# Reading the interface of a superoxide dismutase minibinder

A phenylalanine sits just past a proline-rich loop in this target, a Cu-Zn superoxide dismutase from Dikarya. Along with a leucine-rich helical stretch and the face of a nearby β-sheet, it formed the site for a 94-residue helical minibinder.

Target sequence: MVKAVAVLRGDSKVTGTVIFEQESESTPTTITWDISGNDPNAKRGFHIHTFGDNTNGCTSAGPHFNPHNKTHGNRTDETRHVGDLGNIETDAQGNAKGSVTDLLIKLIGPQSVIGRTVVVHAGTDDLGKGGNEESLKTGNAGPRPACGMFPNPPILFLSHPFCHTDLVDLLLGVIGISS

Starting binder: QSEDEAVRFRIMLLVVLFRKKGMSLQEIEAQMYLIAMRFPKNKKRIIKYALKMLDMSEKDYEKQKKELIRDVKNFKGENGKVLREAVEKLEAMQ

Modelled complex:
């Protein structure tokens, strides 16, 4: 089991978490989101972008992660970017909570999305059906009010009484043992 | 309780460590969620104390860090020796 978390931030009120979990490279990835601060009753583009770079905000994340050189589509389409996760849907309070499984997103192996960026867009992803060239690249989803990189998992946190020099292991050893 | 204080100190010192390692606040928050998922019994406490440290100004953070180190050095509860060892290692870092 591999787990990855991205914390969504940006120059906006949109914030939240996105959690990926994968048992093995050949099994589906579970994707869970809990996002707030959006417009109520809206659909918003939700994609993994190629780069784990936020030096110029969310723009630095680059294009959708597309290792197989396909056009943009919906998460369930045969033709899609690997990073194409469709739209999240917000409730009357502007919150989006949900979970899906996906066959193309990987945490394990050469196409792992660890170290890349998830983006929630300001507009609705037209899922490749907008009828223009931009639809096949981005789904016309618009600006990027919030994004977050999936950091590498923490260094192994096993406490060894005689072998560790890592301060992280020292600090975590009691959290796991006590209550 | 004394046990809760020890957990609080460890979580807050982890945030101090990650900041000393040059991680951004956003990256530290993501790491604390990952840690919380690995320690489900303490998940809520890990997130609570981490966010408390991450939601403050630089000035308030520096004040909180000093108070935390002082409180750890005076802590007489279970695992007090381990916590003081952790502070010594933190203070030895650049």
């Amino acid at each position: 089991m591999v787990k990855a978390v991205a914390v969504l931030r940006g120059d906006s009120k949109v914030t939240g978490t996105v959690i990926f979990e994968q048992e093995s490279e050949s099994t589906p990835t579970t994707i869970t989101w809990d996002i707030s601060g959006n417009d109520p009753n809206a659909k918003r583009g939700f994609h993994i972008h190629t780069f784990g770079d936020n030096t110029n905000g969310c723009t630095s994340a680059g294009p959708h992660f597309n290792p197989h050189n396909k056009t943009h589509g919906n998460r369930t389409d045969e033709t899609r970017h690997v990073g194409d996760l469709g739209n999240i849907e917000t409730d009357a309070q502007g919150n989006a909570k949900g979970s899906v499984t996906d066959l193309l997103i990987k945490l394990i192996g050469p196409q792992s999305v660890i170290g890349r960026t998830v983006v929630v867009h300001a507009g609705t992803d037209d899922l490749g059906k907008g009828g223009n060239e931009e639809s096949l690249k981005t789904g016309n989803a618009g600006p990027r009010p919030a994004c977050g990189m999936f950091p590498n998992p923490p260094i192994l946190f096993l406490s060894h009484p005689f072998c560790h020099t890592d301060l992280v292991d020292l600090l975590l050893g009691v959290i796991g043992i006590s209550s | 309780q004394s046990e809760d204080e020890a957990v609080r100190f460890r979580i807050m010192l982890l945030v101090v460590l990650f900041r000393k390692k040059g991680m951004s606040l956003q990256e530290i928050e993501a790491q604390m969620y990952l840690i919380a998922m690995r320690f489900p019994k303490n998940k809520k406490r890990i997130i609570k104390y981490a966010l408390k440290m991450l939601d403050m100004s630089e000035k308030d953070y520096e004040k909180q860090k000093k108070e935390l180190i002082r409180d750890v050095k005076n802590f007489k509860g279970e695992n007090g020796k381990v916590l003081r060892e952790a502070v010594e290692k933190l203070e030895a870092m650049q």

Every structure and binding outcome here is a computed prediction, not a measurement. A script chose the swaps, all in the binder, and each trial was built on and compared with the current lead, initially the starting design.

## Trial 1: E3S

Binder E3, in helix 1, hydrogen-bonded to target S179. E3S left the predicted hold about as it was, and the lead stood. The serine made no steady contact, so that bond to the target's tail probably mattered little.

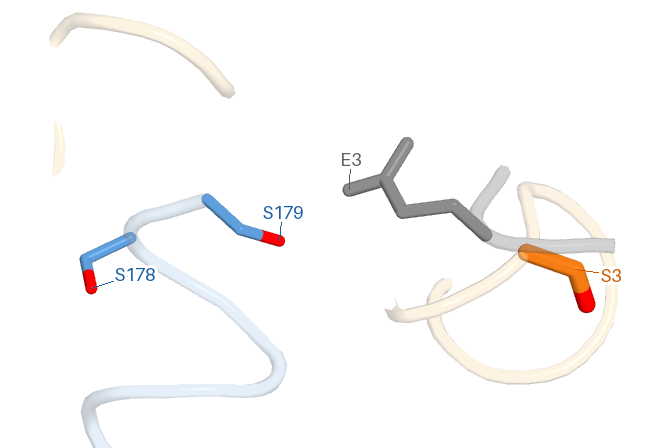
E3S near target S178 and S179, with the old side chain gray, the new one orange and target residues blue. Here and below, any dashes link polar atoms that lie close in one sampled model; the description keeps to bonds found in a majority of the models.

## Trial 2: V82A

Binder V82, in helix 5, rested against target L170. V82A weakened predicted binding and was dropped. The model could not place the variant reliably, but losing two methyl groups plausibly left the leucine less well covered.

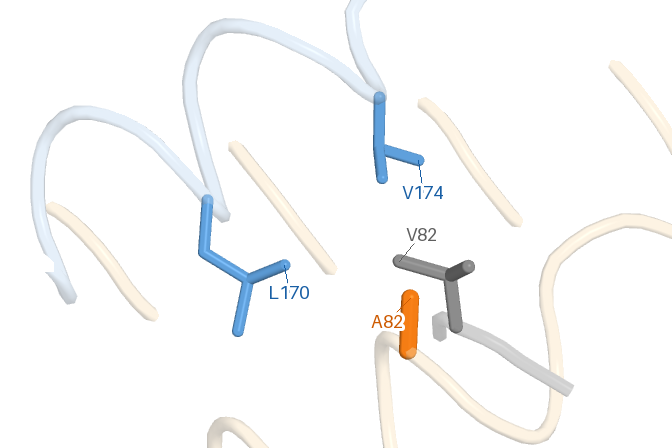
V82A beside target L170 and V174.

## Trial 3: L17Q

Binder L17, in helix 1, touched target L167 and V168. With L17Q, predicted affinity fell, and the lead stayed. No dependable structure emerged, though a polar amide seems a poor partner for two greasy side chains.

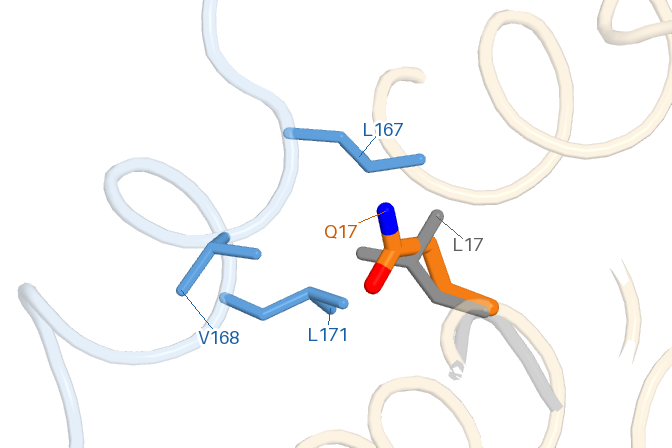
L17Q laid onto the earlier pose, with target L167, V168 and L171.

## Trial 4: E27D, E29P and F39Y

In binder helix 2, E27 touched target M149, while E29 lay against target V7 and formed a salt bridge with target R9. Binder F39, in the following loop, met target L172 and I175.

The predicted effect was strongly unfavorable, and the set was discarded. The binder's position was uncertain. Proline is a natural suspect, since it disrupts helices and cannot form a salt bridge, but no swap was isolated.

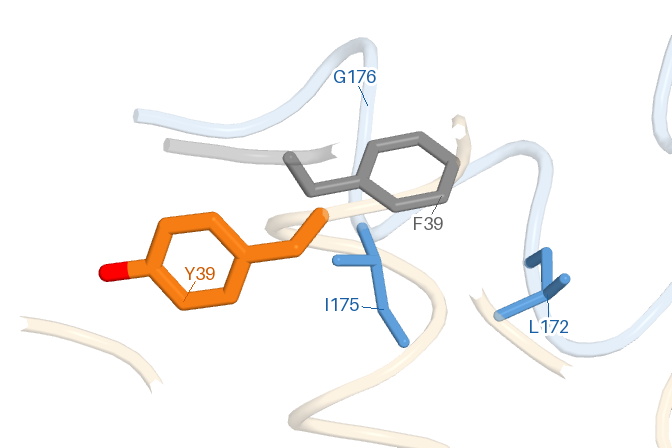
F39Y laid onto the earlier pose, with target L172, I175 and G176.

## Trial 5: L14V and L34I

Binder L14, in helix 1, nestled against target V168, L171 and L172. Binder L34, in helix 2, covered target K3 and V5 on the sheet.

The pair left the predicted hold looser and was not kept. No trustworthy pose was available. Both replacements branch close to the backbone, which suits helices less well than leucine does, and either could have been responsible.

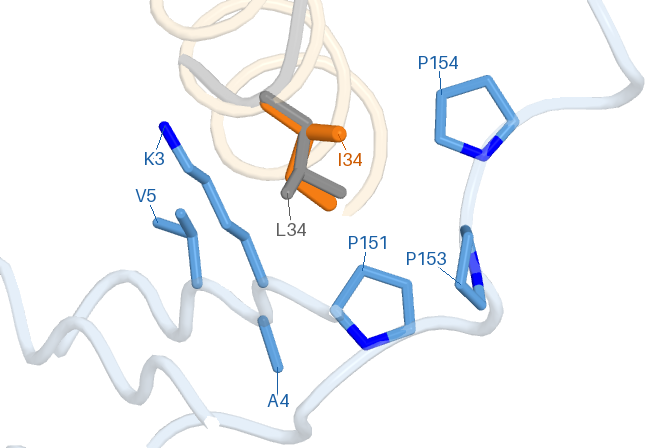
L34I laid onto the earlier pose, with target K3, V5, P151 and neighbors.

## Trial 6: E3S, Q31H and F39V

Binder Q31, in helix 2, hydrogen-bonded to the backbone of target N152 and touched target P154. Binder E3 and F39 still met the target's S179 and its L172 and I175, respectively.

These swaps weakened predicted binding, so the lead remained. The modelled placement was unreliable. Since E3S alone had been neutral, suspicion falls on replacing the glutamine's amide, shrinking the aromatic residue, or both.

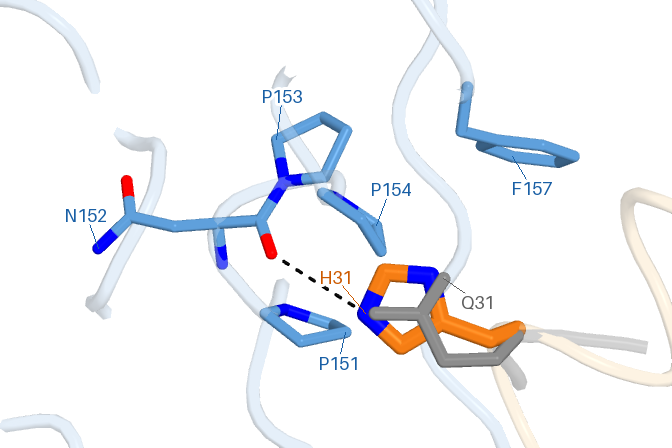
Q31H beside the target's P151 to P154 loop and F157.

## Trial 7: L13T, Q26E and E85L

Binder L13, in helix 1, touched target L171, and binder E85, in helix 5, touched target L170. Binder Q26, in helix 2, lay against target V7 and R9 and hydrogen-bonded to the backbone of target V7 and C147.

Predicted affinity fell, and all three were dropped. No clear pose resulted. Glutamate lacks glutamine's hydrogen-bond donor and threonine offers less greasy surface than leucine, but the blame cannot be assigned.

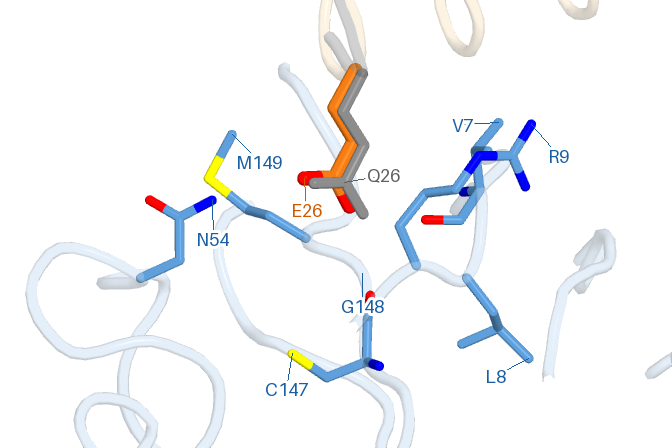
Q26E laid onto the earlier pose, with target V7, R9, C147 and neighbors.

## Trial 8: A86E

Binder A86, in helix 5, sat against target L171. The predicted effect of A86E was neutral, and the lead was unchanged.

The glutamate touched target L167 instead. Binder I35 gained target P154, while binder L13, L14 and L17 each lost a helical partner. The interface apparently made room without net benefit.

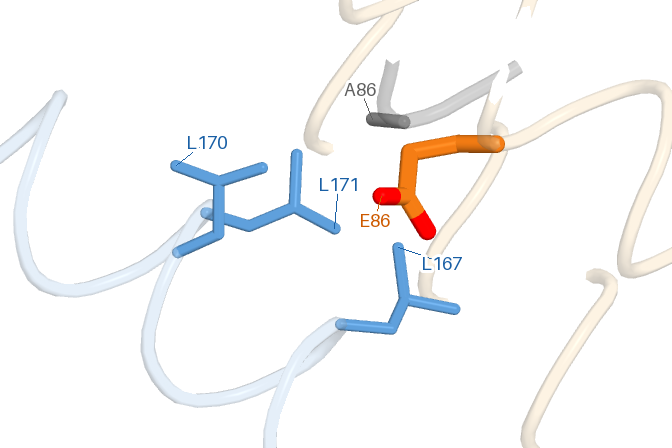
A86E among target L167, L170 and L171.

## Trial 9: R38E and N79Q

Binder R38, in helix 2, leaned on target F157, the phenylalanine past the proline-rich loop. Binder N79, in a loop, had no steady partner. Together the swaps tightened the predicted hold, and this design became the current lead.

Binder E38 kept F157 and added a salt bridge to target K3, while binder Q79 reached target V174. Binder L17 lost target V168. Reversing a positive charge near a lysine makes chemical sense, but the longer glutamine may also have helped.

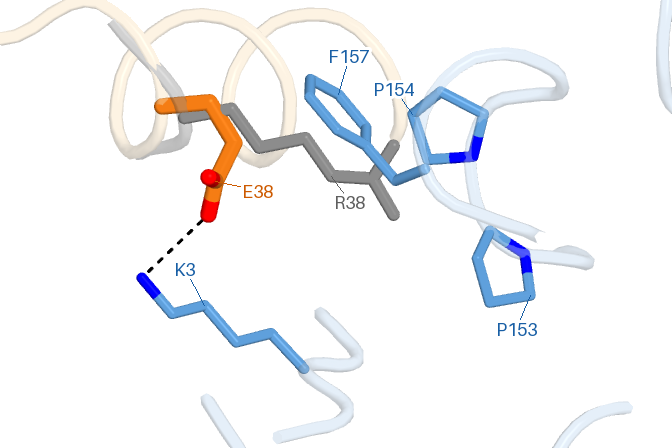
R38E with target K3, P153, P154 and F157.

## Trial 10: R10A

Binder R10, in helix 1, hydrogen-bonded to the backbone of target L170 and L171 and lay against target L171, V174 and I175. R10A strengthened predicted binding and was carried forward.

Alanine gave up the hydrogen bonds but kept all three hydrophobic partners. Binder I11 gained target I175, and binder V82 and L83 gained target V174, although binder L14 and N42 lost contacts with target L172 and I175, respectively. Removing a bulky, charged group probably let the nonpolar surfaces settle closer.

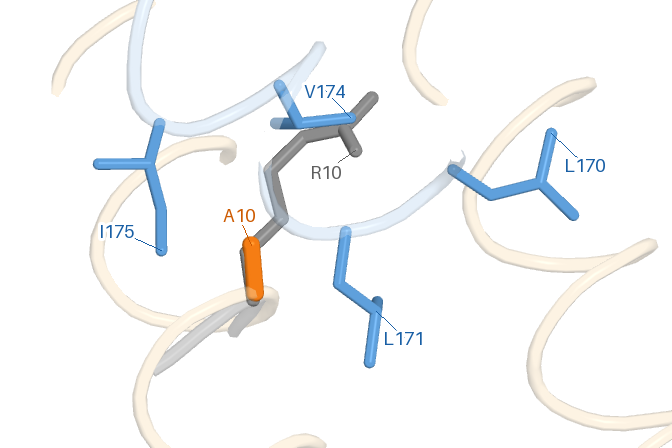
R10A with target L170, L171, V174 and I175.

## Trial 11: E29K, F39L and K41F

Binder E29 paired with target R9 and touched target V7. In the binder's loop, F39 met target L172, I175 and G176, and K41 touched target S179. With these swaps, predicted affinity fell sharply, and the lead held.

The binder shifted. Its K29 and F41 had no steady partners, its L39 only grazed target I175 and I177, and its Q26 lost both backbone hydrogen bonds. New contacts with target F162 and I177 evidently did not compensate. Repulsion from R9 and the missing ring at 39 are both plausible causes.

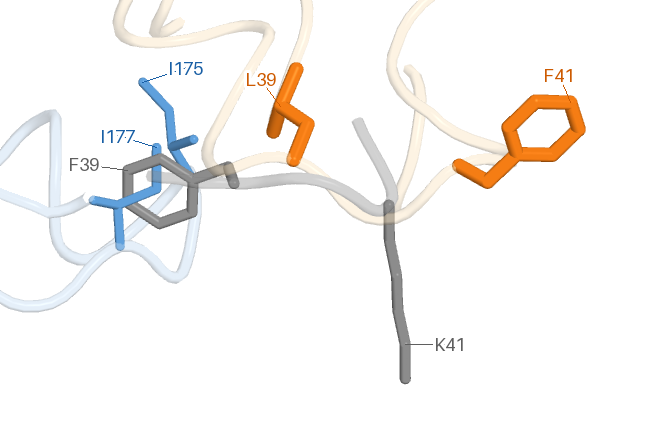
F39L and K41F near target I175 and I177, with the old binder laid onto the new pose.

## Trial 12: M37Q, N42I and Q79E

Binder M37, in helix 2, touched target K3 and I19. Binder N42, in a loop, hydrogen-bonded to target S178 and the backbone of target I175, and binder Q79 now touched target I177.

The prediction was strongly unfavorable, and none was kept. The complex could not be modelled with confidence. Isoleucine cannot make asparagine's side-chain bonds, and the other swaps raised polarity beside isoleucines, so any could have contributed.

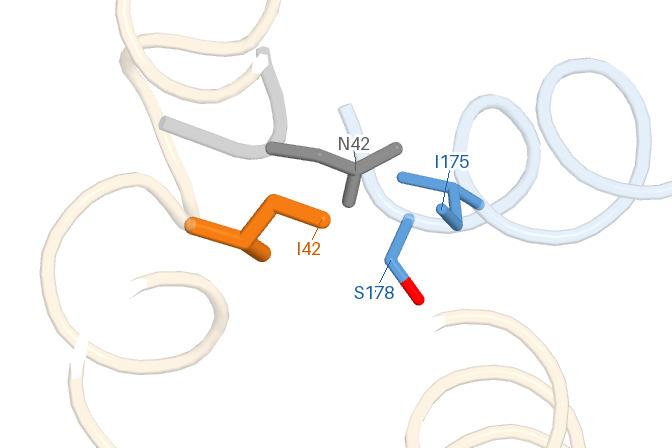
N42I beside target I175 and S178.

## Trial 13: E29D

Binder E29 lay across target V7 and formed its salt bridge with target R9. E29D left the predicted hold far looser and was dropped.

Aspartate kept the salt bridge but lost V7. Binder Q26 lost its bond to the V7 backbone and its contact with R9, and binder A30 left target V5, while contacts appeared with target N54 and F162. Charge alone was apparently not enough: glutamate's extra methylene may help seat helix 2 on the sheet.

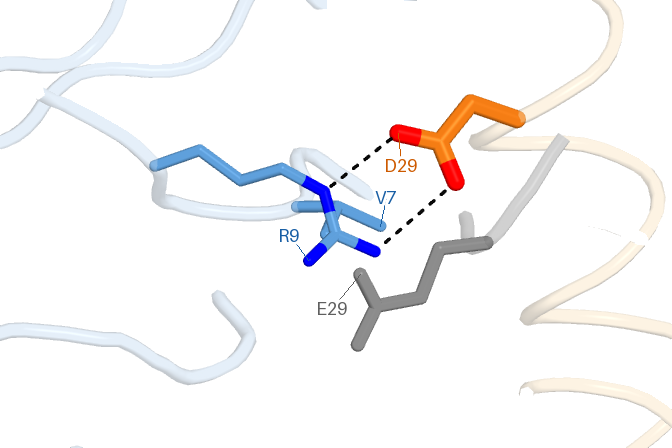
E29D with target V7 and R9.

## Trial 14: V7M and E85W

The binder's own V7, in helix 1, brushed target V174 and I175, and binder E85 touched target L170. The swaps left predicted binding essentially unchanged, so the lead stayed.

Methionine contacted I175, tryptophan kept L170, and the backbone of binder E3 bonded to target S178. However, binder A10, N42 and K89 each lost an interaction. The extra bulk seems to have traded some contacts for others.

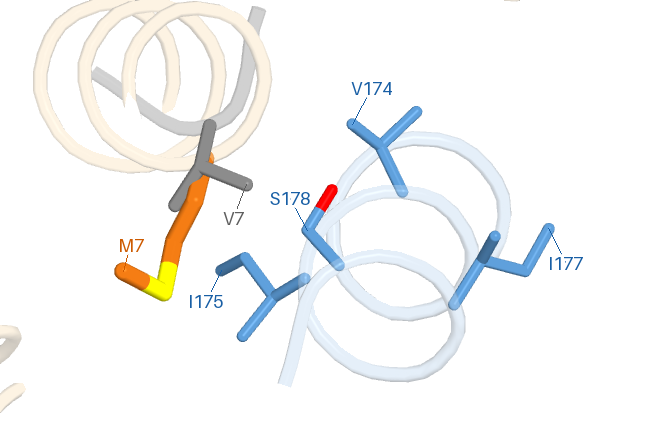
V7M near target V174, I175, I177 and S178.

## Trial 15: L17V, F18H and F39Y

In binder helix 1, L17 touched target L167 and F18 had no steady partner. Binder F39 lay against target L172, I175 and G176. With these swaps, predicted affinity rose sharply, giving a new lead.

Binder V17 kept L167, and binder H18 lightly touched target V168. Binder Y39 retained the old contacts, reached target F157 and hydrogen-bonded to the backbone of L172. Binder M23, A30 and L34 gained target P151, A6 and P153, respectively.

Tyrosine offers an appealing explanation, adding a hydroxyl while keeping the ring. It was never tested alone, however, and trial 4 showed that it could not guarantee a gain.

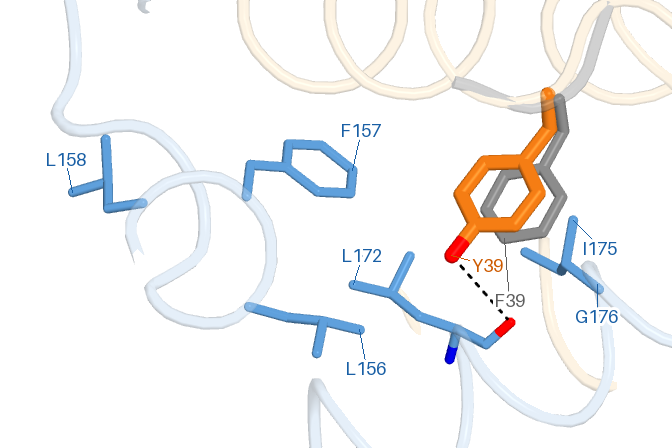
F39Y among target F157, L172, I175, G176 and neighbors.

## Trial 16: V17N

Binder V17 rested on target L167. The predicted effect of V17N was strongly unfavorable, and valine stayed.

Asparagine still touched L167. Binder L34 gained target P154, but binder E3, M23 and A30 lost target I177, P151 and V5, respectively. As with glutamine earlier, the likely problem was an amide facing a hydrophobic patch.

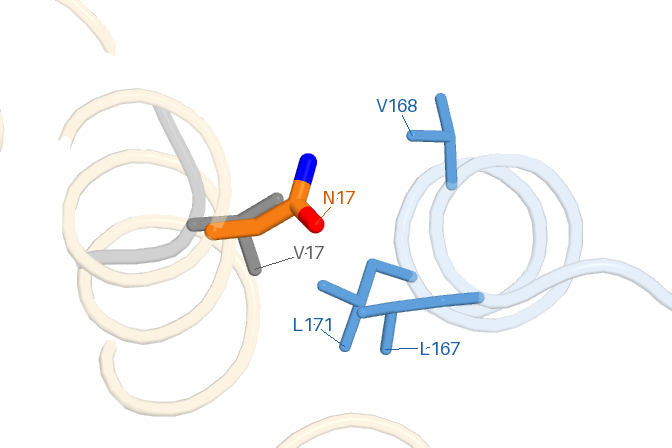
V17N with target L167, V168 and L171.

## Trial 17: A30V

Binder A30, in helix 2, fitted against target V5, A6, V7 and P151. A30V left the predicted hold far looser and was not kept.

Valine retained V5 and P151 and reached target I155, but lost A6 and V7. Binder Q26 lost its bond to the V7 backbone, despite new salt bridges from binder K43 and D55 to target D34 and R9. The branched side chain probably crowded a space suited to one methyl group.

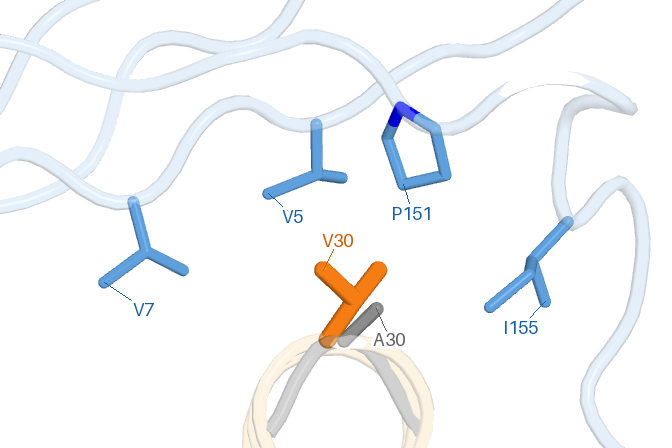
A30V with target V5, V7, P151 and I155, the old binder laid onto the new pose.

## What this target wants from a binder

The best design came from trial 15 and carried R10A, L17V, F18H, R38E, F39Y and N79Q. It was predicted to bind far better than the start, with a confidently modelled interface.

Final binder: QSEDEAVRFAIMLLVVVHRKKGMSLQEIEAQMYLIAMEYPKNKKRIIKYALKMLDMSEKDYEKQKKELIRDVKNFKGEQGKVLREAVEKLEAMQ

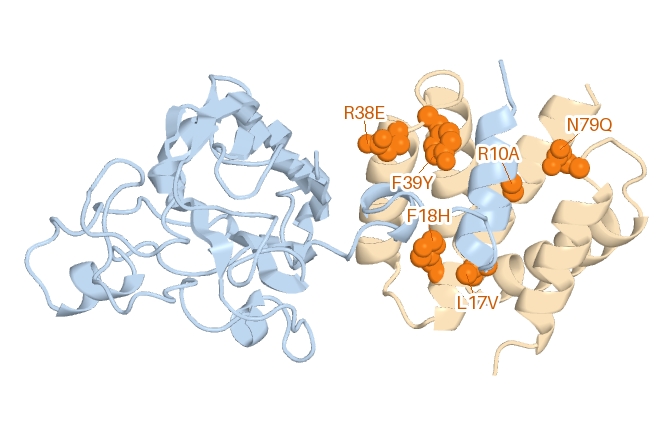
The final complex, with the target pale blue, the binder pale orange and side chains that differ from the start as orange spheres.

Against the target's helical stretch from L167 to I175, the predictions favor nonpolar side chains: alanine at binder position 10, valine or leucine at 17, and valine over alanine at 82. Binder L13 and L14 also line this patch, though they were only changed alongside other residues.

On the target's sheet, they favor a closely fitted helix 2, with a full-length glutamate at binder position 29 and a small alanine at 30. The neighboring binder Q26 and Q31 supply hydrogen bonds to the target backbone.

Around target F157, the favored design has binder E38 pairing with target K3 and binder Y39 linking the phenylalanine to target L172, while binder Q79 meets target V174. Support for these three comes only from combined swaps.

The predictions argue against amides at binder position 17, arginine at 10, a shortened acid at 29 and added bulk at 30. Changes at 3, 7, 85 and 86 could be tolerated, but brought no predicted gain.